The target is a DUF1652 domain-containing protein from Pseudomonas.

Target sequence: MMSVLEQRHIVECAFLPLACSCHIDGHESVTIQIRDPVTSQVYLNVTGISRVELSTSRQISQLVAQLRQDLRTLNSGSDRKEA

Starting nanobody (numbered sequentially along the chain, with no antibody scheme): QVQLQESGGGLVAAGGSLRLSCAASGNTDSIDEMGWYRQAPGKERELVASISSDGGTNYADSVKGRFTISRDNAKNTVYLAMASLKPEDTAVYYCAAILEGPSGRGGLYRVSRTYWGQGTQVTVSS

Structure prediction before any mutation:
Amino acid sequence: MMSVLEQRHIVECAFLPLACSCHIDGHESVTIQIRDPVTSQVYLNVTGISRVELSTSRQISQLVAQLRQDLRTLNSGSDRKEA
Amino acid sequence: QVQLQESGGGLVAAGGSLRLSCAASGNTDSIDEMGWYRQAPGKERELVASISSDGGTNYADSVKGRFTISRDNAKNTVYLAMASLKPEDTAVYYCAAILEGPSGRGGLYRVSRTYWGQGTQVTVSS
């Protein structure tokens, strides 16, 4: 399984140019926050992911694709740019 | 986009009552939950009360029996009736509107976006 640092890096880079913070705590729970890189406005909060659900590149790609759709859905008509 | 406007805060003596209002505008049909959070100086923002679109309510233990959240769907407005106020209730009260993402509703994780109001000060004097 990838290291915590690798998992965080891959997720955070997937949403550029939006700012993405991926936090993995000592209980291996993952929290993701996606923000505007200039204003820091929070566009998406994600909680309840287990670290093992990010074990493979396929799992990470599937999560990223789902979160990109959530960004579009929850911010439709917004001044935010989609990732 | 959702904009939230709080009103009804102020200074009140201990044992008194206040009623906070929060009016939502914009994409209000997409709101899944509205609620009130509060933040005292030097403390983290904490949930006070929330109400879901189906009418389910949730309260912090510290306010149960004293505070009541209600919703007027026709006006997209949420109210917090606060009774038996204590100095410990002093804080900035923030209205929040929570929109849940489709991928999180039936899945293993939760996806949401939260809009916040500017906050309204509630001060309870002894």

No experiments stand behind what follows: all structures and binding outcomes are predictions.

## Mutant 1

The model says Asn27Ser with Leu108Pro leaves binding about as strong as in the starting design. Neither CDR1 residue 27 nor its replacement makes a lasting contact, and in CDR3, leucine and proline at 108 both only graze the target's Gly48 and Glu53. The starting design remains the running best.

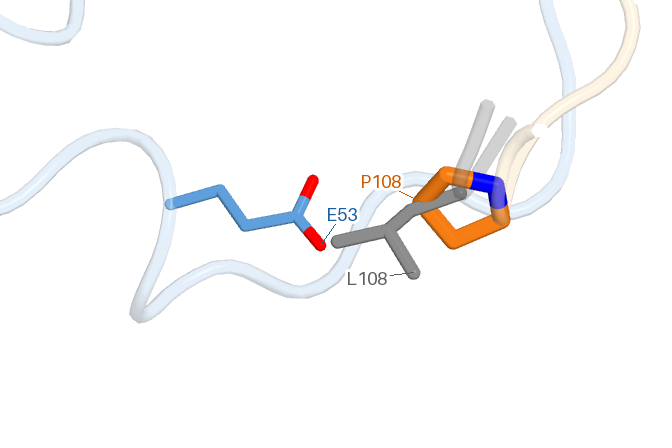
Leu108Pro beside the target's Glu53, with the old side chain gray, the new one orange and target residues blue. Dashes in these pictures mark polar contacts in a single prediction; the discussion ignores those that don't recur across predictions.

## Mutant 2

In the Asp54Gly, Gly104Tyr variant, the binder's predicted hold is far weaker. Neither original residue, in CDR2 and CDR3 respectively, touches the target consistently, yet the mutant cannot be placed reliably. The contacts don't explain this, and either replacement could be responsible.

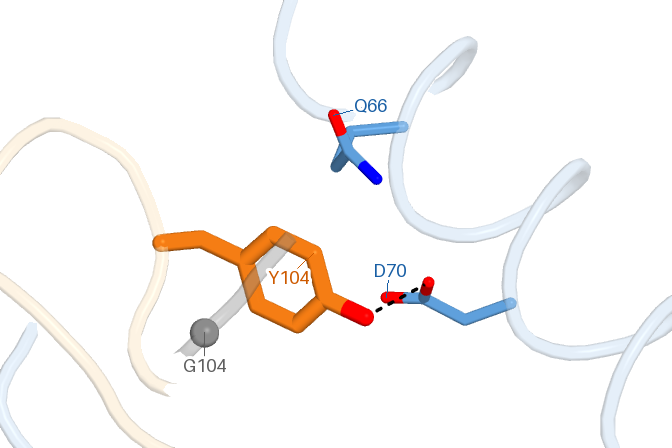
Gly104Tyr with the target's Gln66 and Asp70.

## Mutant 3

Given Ser103Gly and Thr114Tyr, both in CDR3, the variant is expected to surpass the running best. Gly103 gives up serine's hydrogen bonding to the target's Asp70. But where Thr114 had no stable contact, Tyr114 lies against the target's Val42 and Tyr43 and forms a backbone hydrogen bond with the latter. That plausibly extends the pairing that binder residues 110 and 112 already make with the target's strand.

The binder also shifts: its framework Arg45 reaches the target's Gln41 and its Tyr115 reaches Leu74, while its Val111 leaves Leu44 and Asp70. Both replacements carry forward into the new running best.

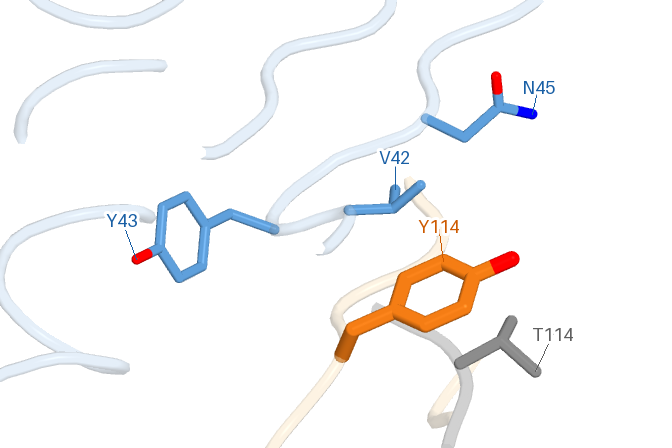
Thr114Tyr with the target's Val42, Tyr43 and Asn45.

## Mutant 4

With Gly104Leu and Tyr109Val, predicted binding holds steady. The binder's Tyr109 covers a largely hydrophobic patch of target Val46, Gly48, Ile49 and Leu63, of which the smaller valine keeps only Ile49. Meanwhile, Leu104 rests against the target's Gln66, which glycine only brushed, and the binder's Arg105 gains a salt bridge to Glu53. Gains may offset losses, and the running best stays.

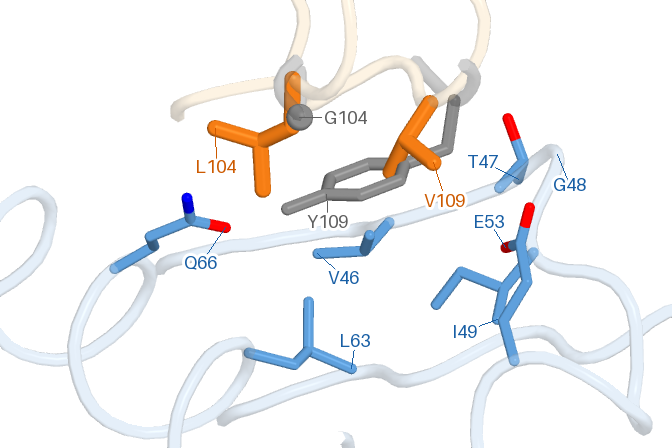
Tyr109Val and Gly104Leu with target residues including Val46, Ile49, Leu63 and Gln66.

## Mutant 5

There is reason to expect that Tyr109Phe with Tyr115Ser makes binding neither stronger nor weaker. Phe109 still covers the target's Val46, Ile49 and Leu63, suggesting that the tyrosine hydroxyl is dispensable. Ser115 loses contact with the target's Leu74 at no evident cost. Neither replacement is kept.

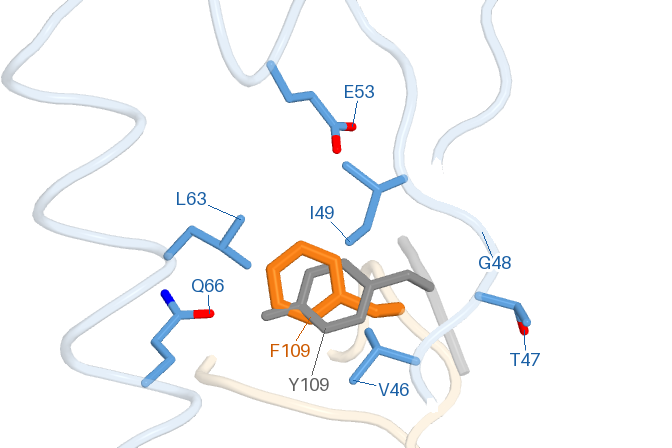
Tyr109Phe with target residues including Val46, Ile49 and Leu63.

## Mutant 6

The model says Tyr109Asn with Val111Met weakens the interface. Asn109 stays against the target's Val46, Gly48 and Ile49 but no longer reaches Leu63. Met111 adds the target's Leu44 and Asp70 to valine's contact with Val46. A polar amide on a hydrophobic patch is a plausible cause, though methionine may contribute despite its wider reach.

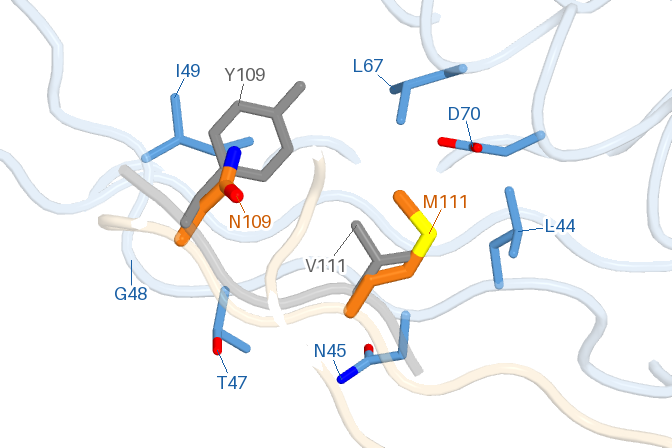
Tyr109Asn and Val111Met with target residues including Leu44, Gly48, Ile49 and Asp70.

## Mutant 7

In the Ser112Gly, Tyr115Asp variant, the modelled hold on the target is much weaker, and no dependable binding position emerges. In the running best, Ser112 pairs its backbone with the target's Asn45, and Tyr115 touches Leu74. Glycine could loosen the paired segment, while aspartate brings charge toward a hydrophobic side chain. Their effects can't be separated.

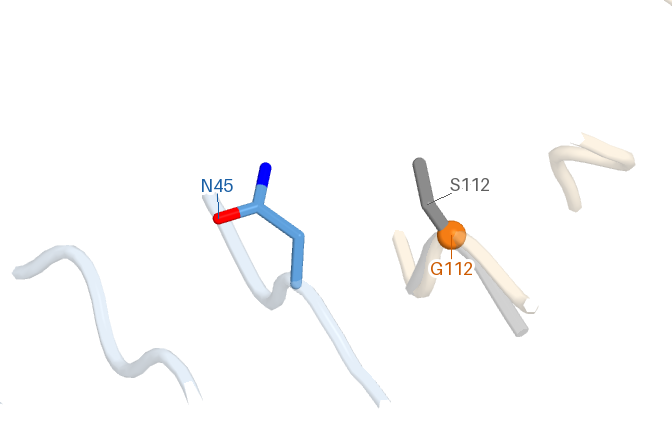
Ser112Gly with the target's Asn45.

## Mutant 8

Given Leu108His and Val111Ile, the variant is expected to bind better than the running best. Histidine skims the target's Gly48 and Glu53 just as leucine did, and isoleucine sits against Val46 just as valine did, so the contacts don't explain the gain. Isoleucine may fill the space better while keeping valine's strand-friendly branching. Both replacements join the running best.

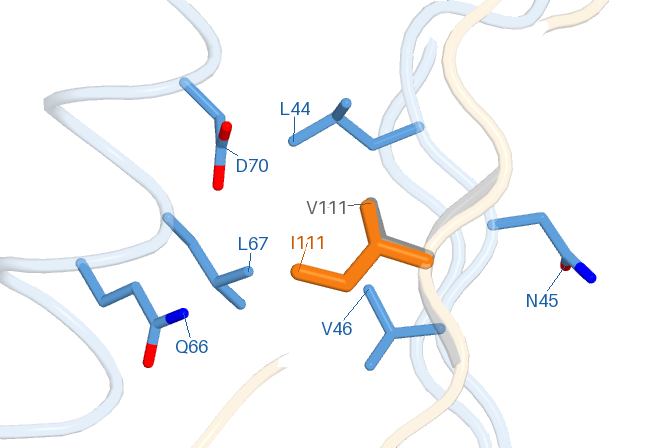
Val111Ile with target residues including Leu44, Val46 and Leu67.

## Mutant 9

With Arg113Lys and Tyr114Ala, predicted binding deteriorates sharply. In the running best, Arg113 lies against the target's Leu44 and Leu74 and forms a salt bridge with Asp70, while Tyr114 engages Val42 and Tyr43. The mutant has no trustworthy placement. Lysine keeps the charge but lacks arginine's broad hydrogen-bonding tip, and alanine removes the ring, so either loss could matter.

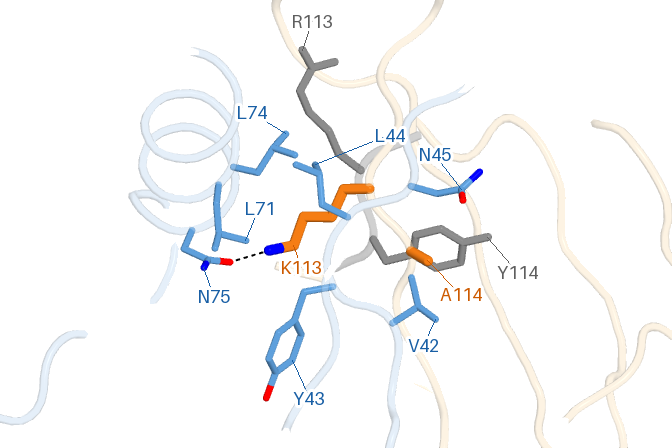
Arg113Lys and Tyr114Ala with target residues including Val42, Tyr43, Leu44 and Leu74.

## Mutant 10

There is reason to expect that Ile111Trp with Tyr114Met makes binding weaker. Trp111 meets the target's Leu74 instead of Val46. Met114 retains Val42 and the backbone bond to Tyr43, but loses the packing against Tyr43.

The binder shifts, perhaps to accommodate tryptophan's bulk. Its Tyr109 trades the target's Leu63 for Gln66, Leu67 and Asp70, its Arg113 loses the salt bridge to Asp70, and its Tyr115 leaves Leu74.

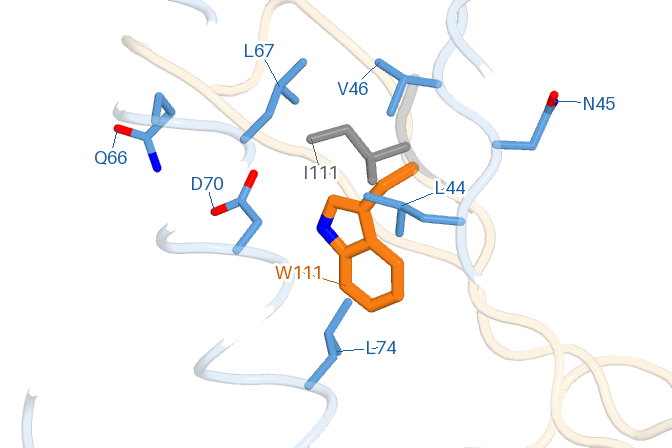
Ile111Trp with target residues including Val46, Asp70 and Leu74.

## Mutant 11

The model says His108Asp with Tyr114Ile greatly weakens the interface. Where histidine made only glancing contact, Asp108 puts a negative charge near the target's Glu53, which probably repels it. Ile114, like methionine, keeps the target's Val42 and the backbone bond but stops packing against Tyr43. A new contact between the binder's Ile111 and the target's Leu67 apparently cannot compensate.

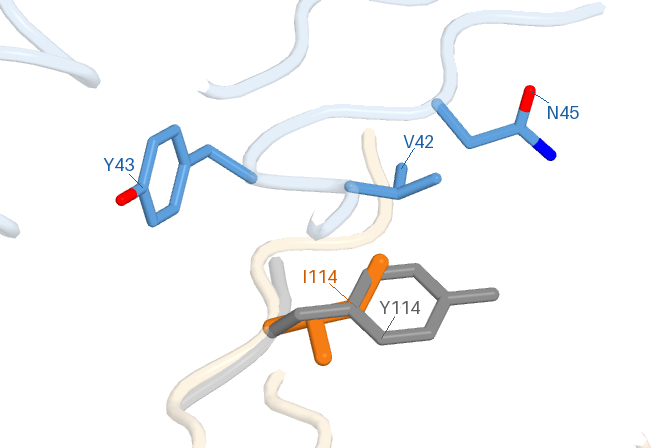
Tyr114Ile with the target's Val42, Tyr43 and Asn45.

## Mutant 12

In the Gly104Ser, Tyr109Lys variant, the predicted hold is weaker. Ser104 touches the target's Gln66 but lacks the backbone hydrogen bond that glycine makes to it in the running best. Lys109 keeps the target's Ile49, loses Leu63 and turns tyrosine's hydrogen bond with Glu53 into a salt bridge. The charge pair seems insufficient to pay for these losses.

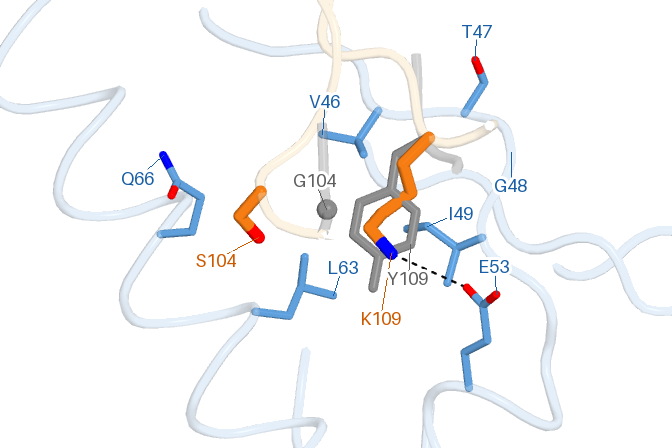
Tyr109Lys and Gly104Ser with target residues including Ile49, Glu53, Leu63 and Gln66.

## Mutant 13

Given Gly104Tyr and Tyr109Met, the variant is expected to outperform the running best. Glycine offered only its backbone bond to the target's Gln66. Tyr104 lies along the helix at Gln66, Leu67 and Asp70, hydrogen bonding to Asp70 and the Gln66 backbone. Met109 gives up the bond to the target's Glu53 but adds Val46 to Ile49 and Leu63, a patch that should suit its flexible, nonpolar chain.

Both replacements carry forward into the new running best. Gly104Tyr also appeared in mutant 2, so its companion replacement or the earlier background probably accounts for that result.

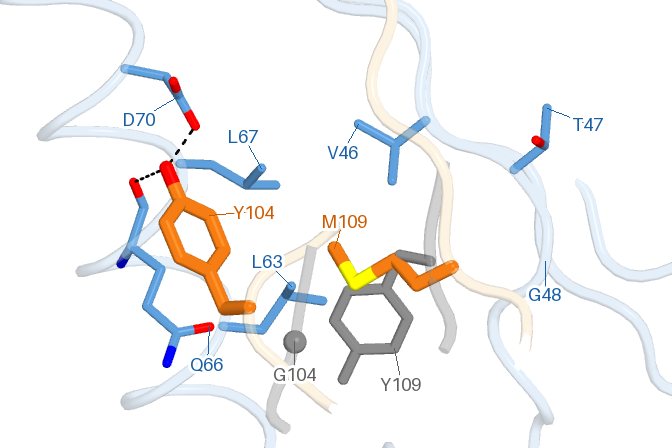
Tyr109Met and Gly104Tyr with target residues including Val46, Leu63, Gln66, Leu67 and Asp70.

## Mutant 14

With Met109Lys and Tyr115Phe, predicted binding falls far below the running best. Lys109 keeps methionine's target contacts and adds a salt bridge to Glu53, and Phe115 still touches Leu74. Elsewhere, the binder's Tyr104 loses its bond to the target's Gln66 backbone, and its Arg113 loses the salt bridge to Asp70. Since 115 tolerated serine earlier, charge on the hydrophobic patch is the likelier culprit.

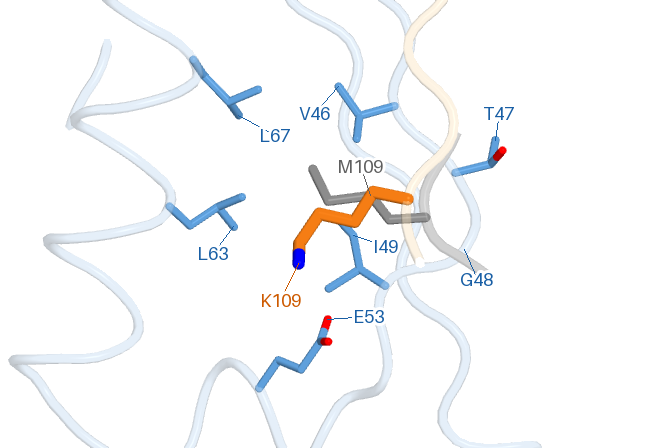
Met109Lys with target residues including Val46, Ile49, Glu53 and Leu63.

## Mutant 15

There is reason to expect that Arg105Phe with Ser112Glu leaves binding about the same. Phe105 trades arginine's hydrogen bond to the target's Gln59 backbone for broad contact with Ile49, Glu53, Leu54, Gln59, Gln62 and Leu63. Glu112 keeps the backbone pairing with the target's Asn45 and adds packing and hydrogen bonding there.

However, the binder's Tyr104 loses its bond to the target's Asp70, and its Met109 leaves Leu63. The loop seems to exchange old contacts for new ones, and the running best stays.

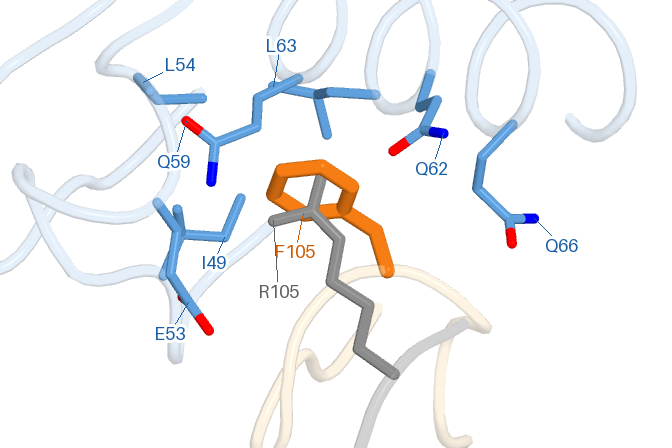
Arg105Phe with target residues including Ile49, Leu54, Gln59 and Leu63.

## Mutant 16

The model says Tyr104His with Tyr114Gln severely weakens the interface. The shorter His104 only leans on the target's Gln66, losing Leu67, Asp70 and tyrosine's hydrogen bonds. Gln114 keeps the target's Val42 and the backbone bond but loses packing against Tyr43. Both losses probably matter.

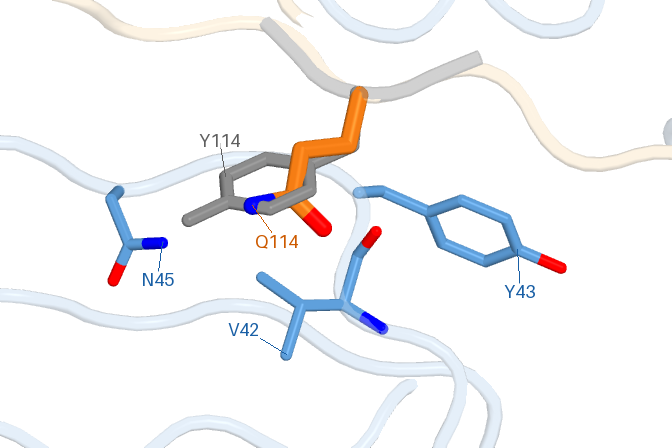
Tyr114Gln with the target's Val42, Tyr43 and Asn45.

## Mutant 17

In the Arg105Tyr, Tyr114Thr variant, the computed hold is weaker. Tyr105 loses arginine's bond to the target's Gln59 backbone and only brushes Gln62 and Gln66. Thr114 retains just the backbone bond to the target's Tyr43, although the binder's framework Trp116 now touches that residue. Again, backbone pairing at 114 seems not to be enough without the ring.

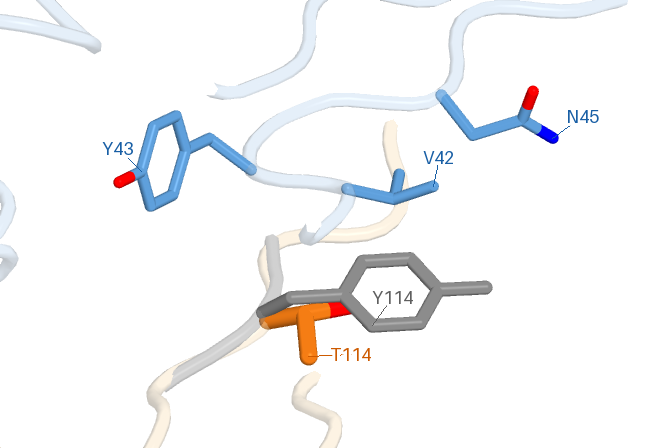
Tyr114Thr with the target's Val42, Tyr43 and Asn45.

## Mutant 18

Given Tyr104Met and Ile111Pro, the variant is expected to fall far short of the running best, and its position on the target is uncertain. Methionine cannot reproduce tyrosine's hydrogen bonds to the target's Gln66 and Asp70. Proline replaces the isoleucine that touches the target's Val46 and, with its constrained backbone, could distort the strand pairing on either side.

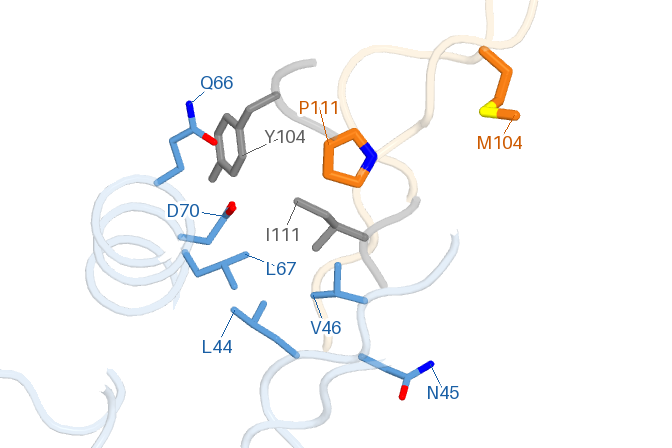
Tyr104Met and Ile111Pro, with the variant laid onto the earlier design's pose, near target residues including Val46, Gln66 and Asp70.

## The overall best design

Mutant 13 is the overall best, carrying Ser103Gly, Gly104Tyr, Leu108His, Tyr109Met, Val111Ile and Thr114Tyr. It is predicted to bind far better than the starting design, with moderate confidence in the modelled interface.

Final sequence: QVQLQESGGGLVAAGGSLRLSCAASGNTDSIDEMGWYRQAPGKERELVASISSDGGTNYADSVKGRFTISRDNAKNTVYLAMASLKPEDTAVYYCAAILEGPGYRGGHMRISRYYWGQGTQVTVSS

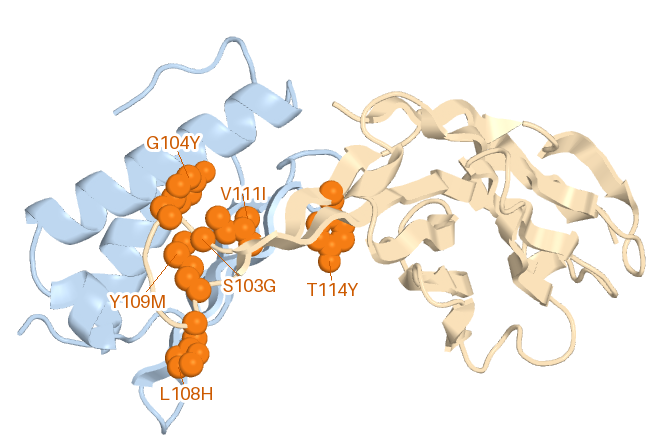
The whole final complex, with the target pale blue, the binder pale orange and side chains that differ from the start as orange spheres.

## What this target wants

The predictions favor a CDR3 that runs alongside the target's strand, with binder residues 110, 112 and 114 pairing their backbones with target Thr47, Asn45 and Tyr43. Because replacements came in pairs, individual side-chain preferences are inferences.

On the binder, the favored choices are tyrosine at 114 against the target's Val42 and Tyr43, isoleucine at 111 against Val46, and methionine or an aromatic ring at 109 over Val46, Ile49 and Leu63. Along the target's helix, they are tyrosine at binder position 104, bonding to Gln66 and Asp70, and arginine at 113, pairing with Asp70. Binder positions 105 and 115 look more flexible in what they accept.

The predictions argue against lysine or asparagine at binder position 109, aspartate at 108 near the target's Glu53, tryptophan at 111, proline or glycine within the paired segment, and giving up the ring at 114. Extra contacts or a new salt bridge are not expected to help when they displace the interactions already holding the loop.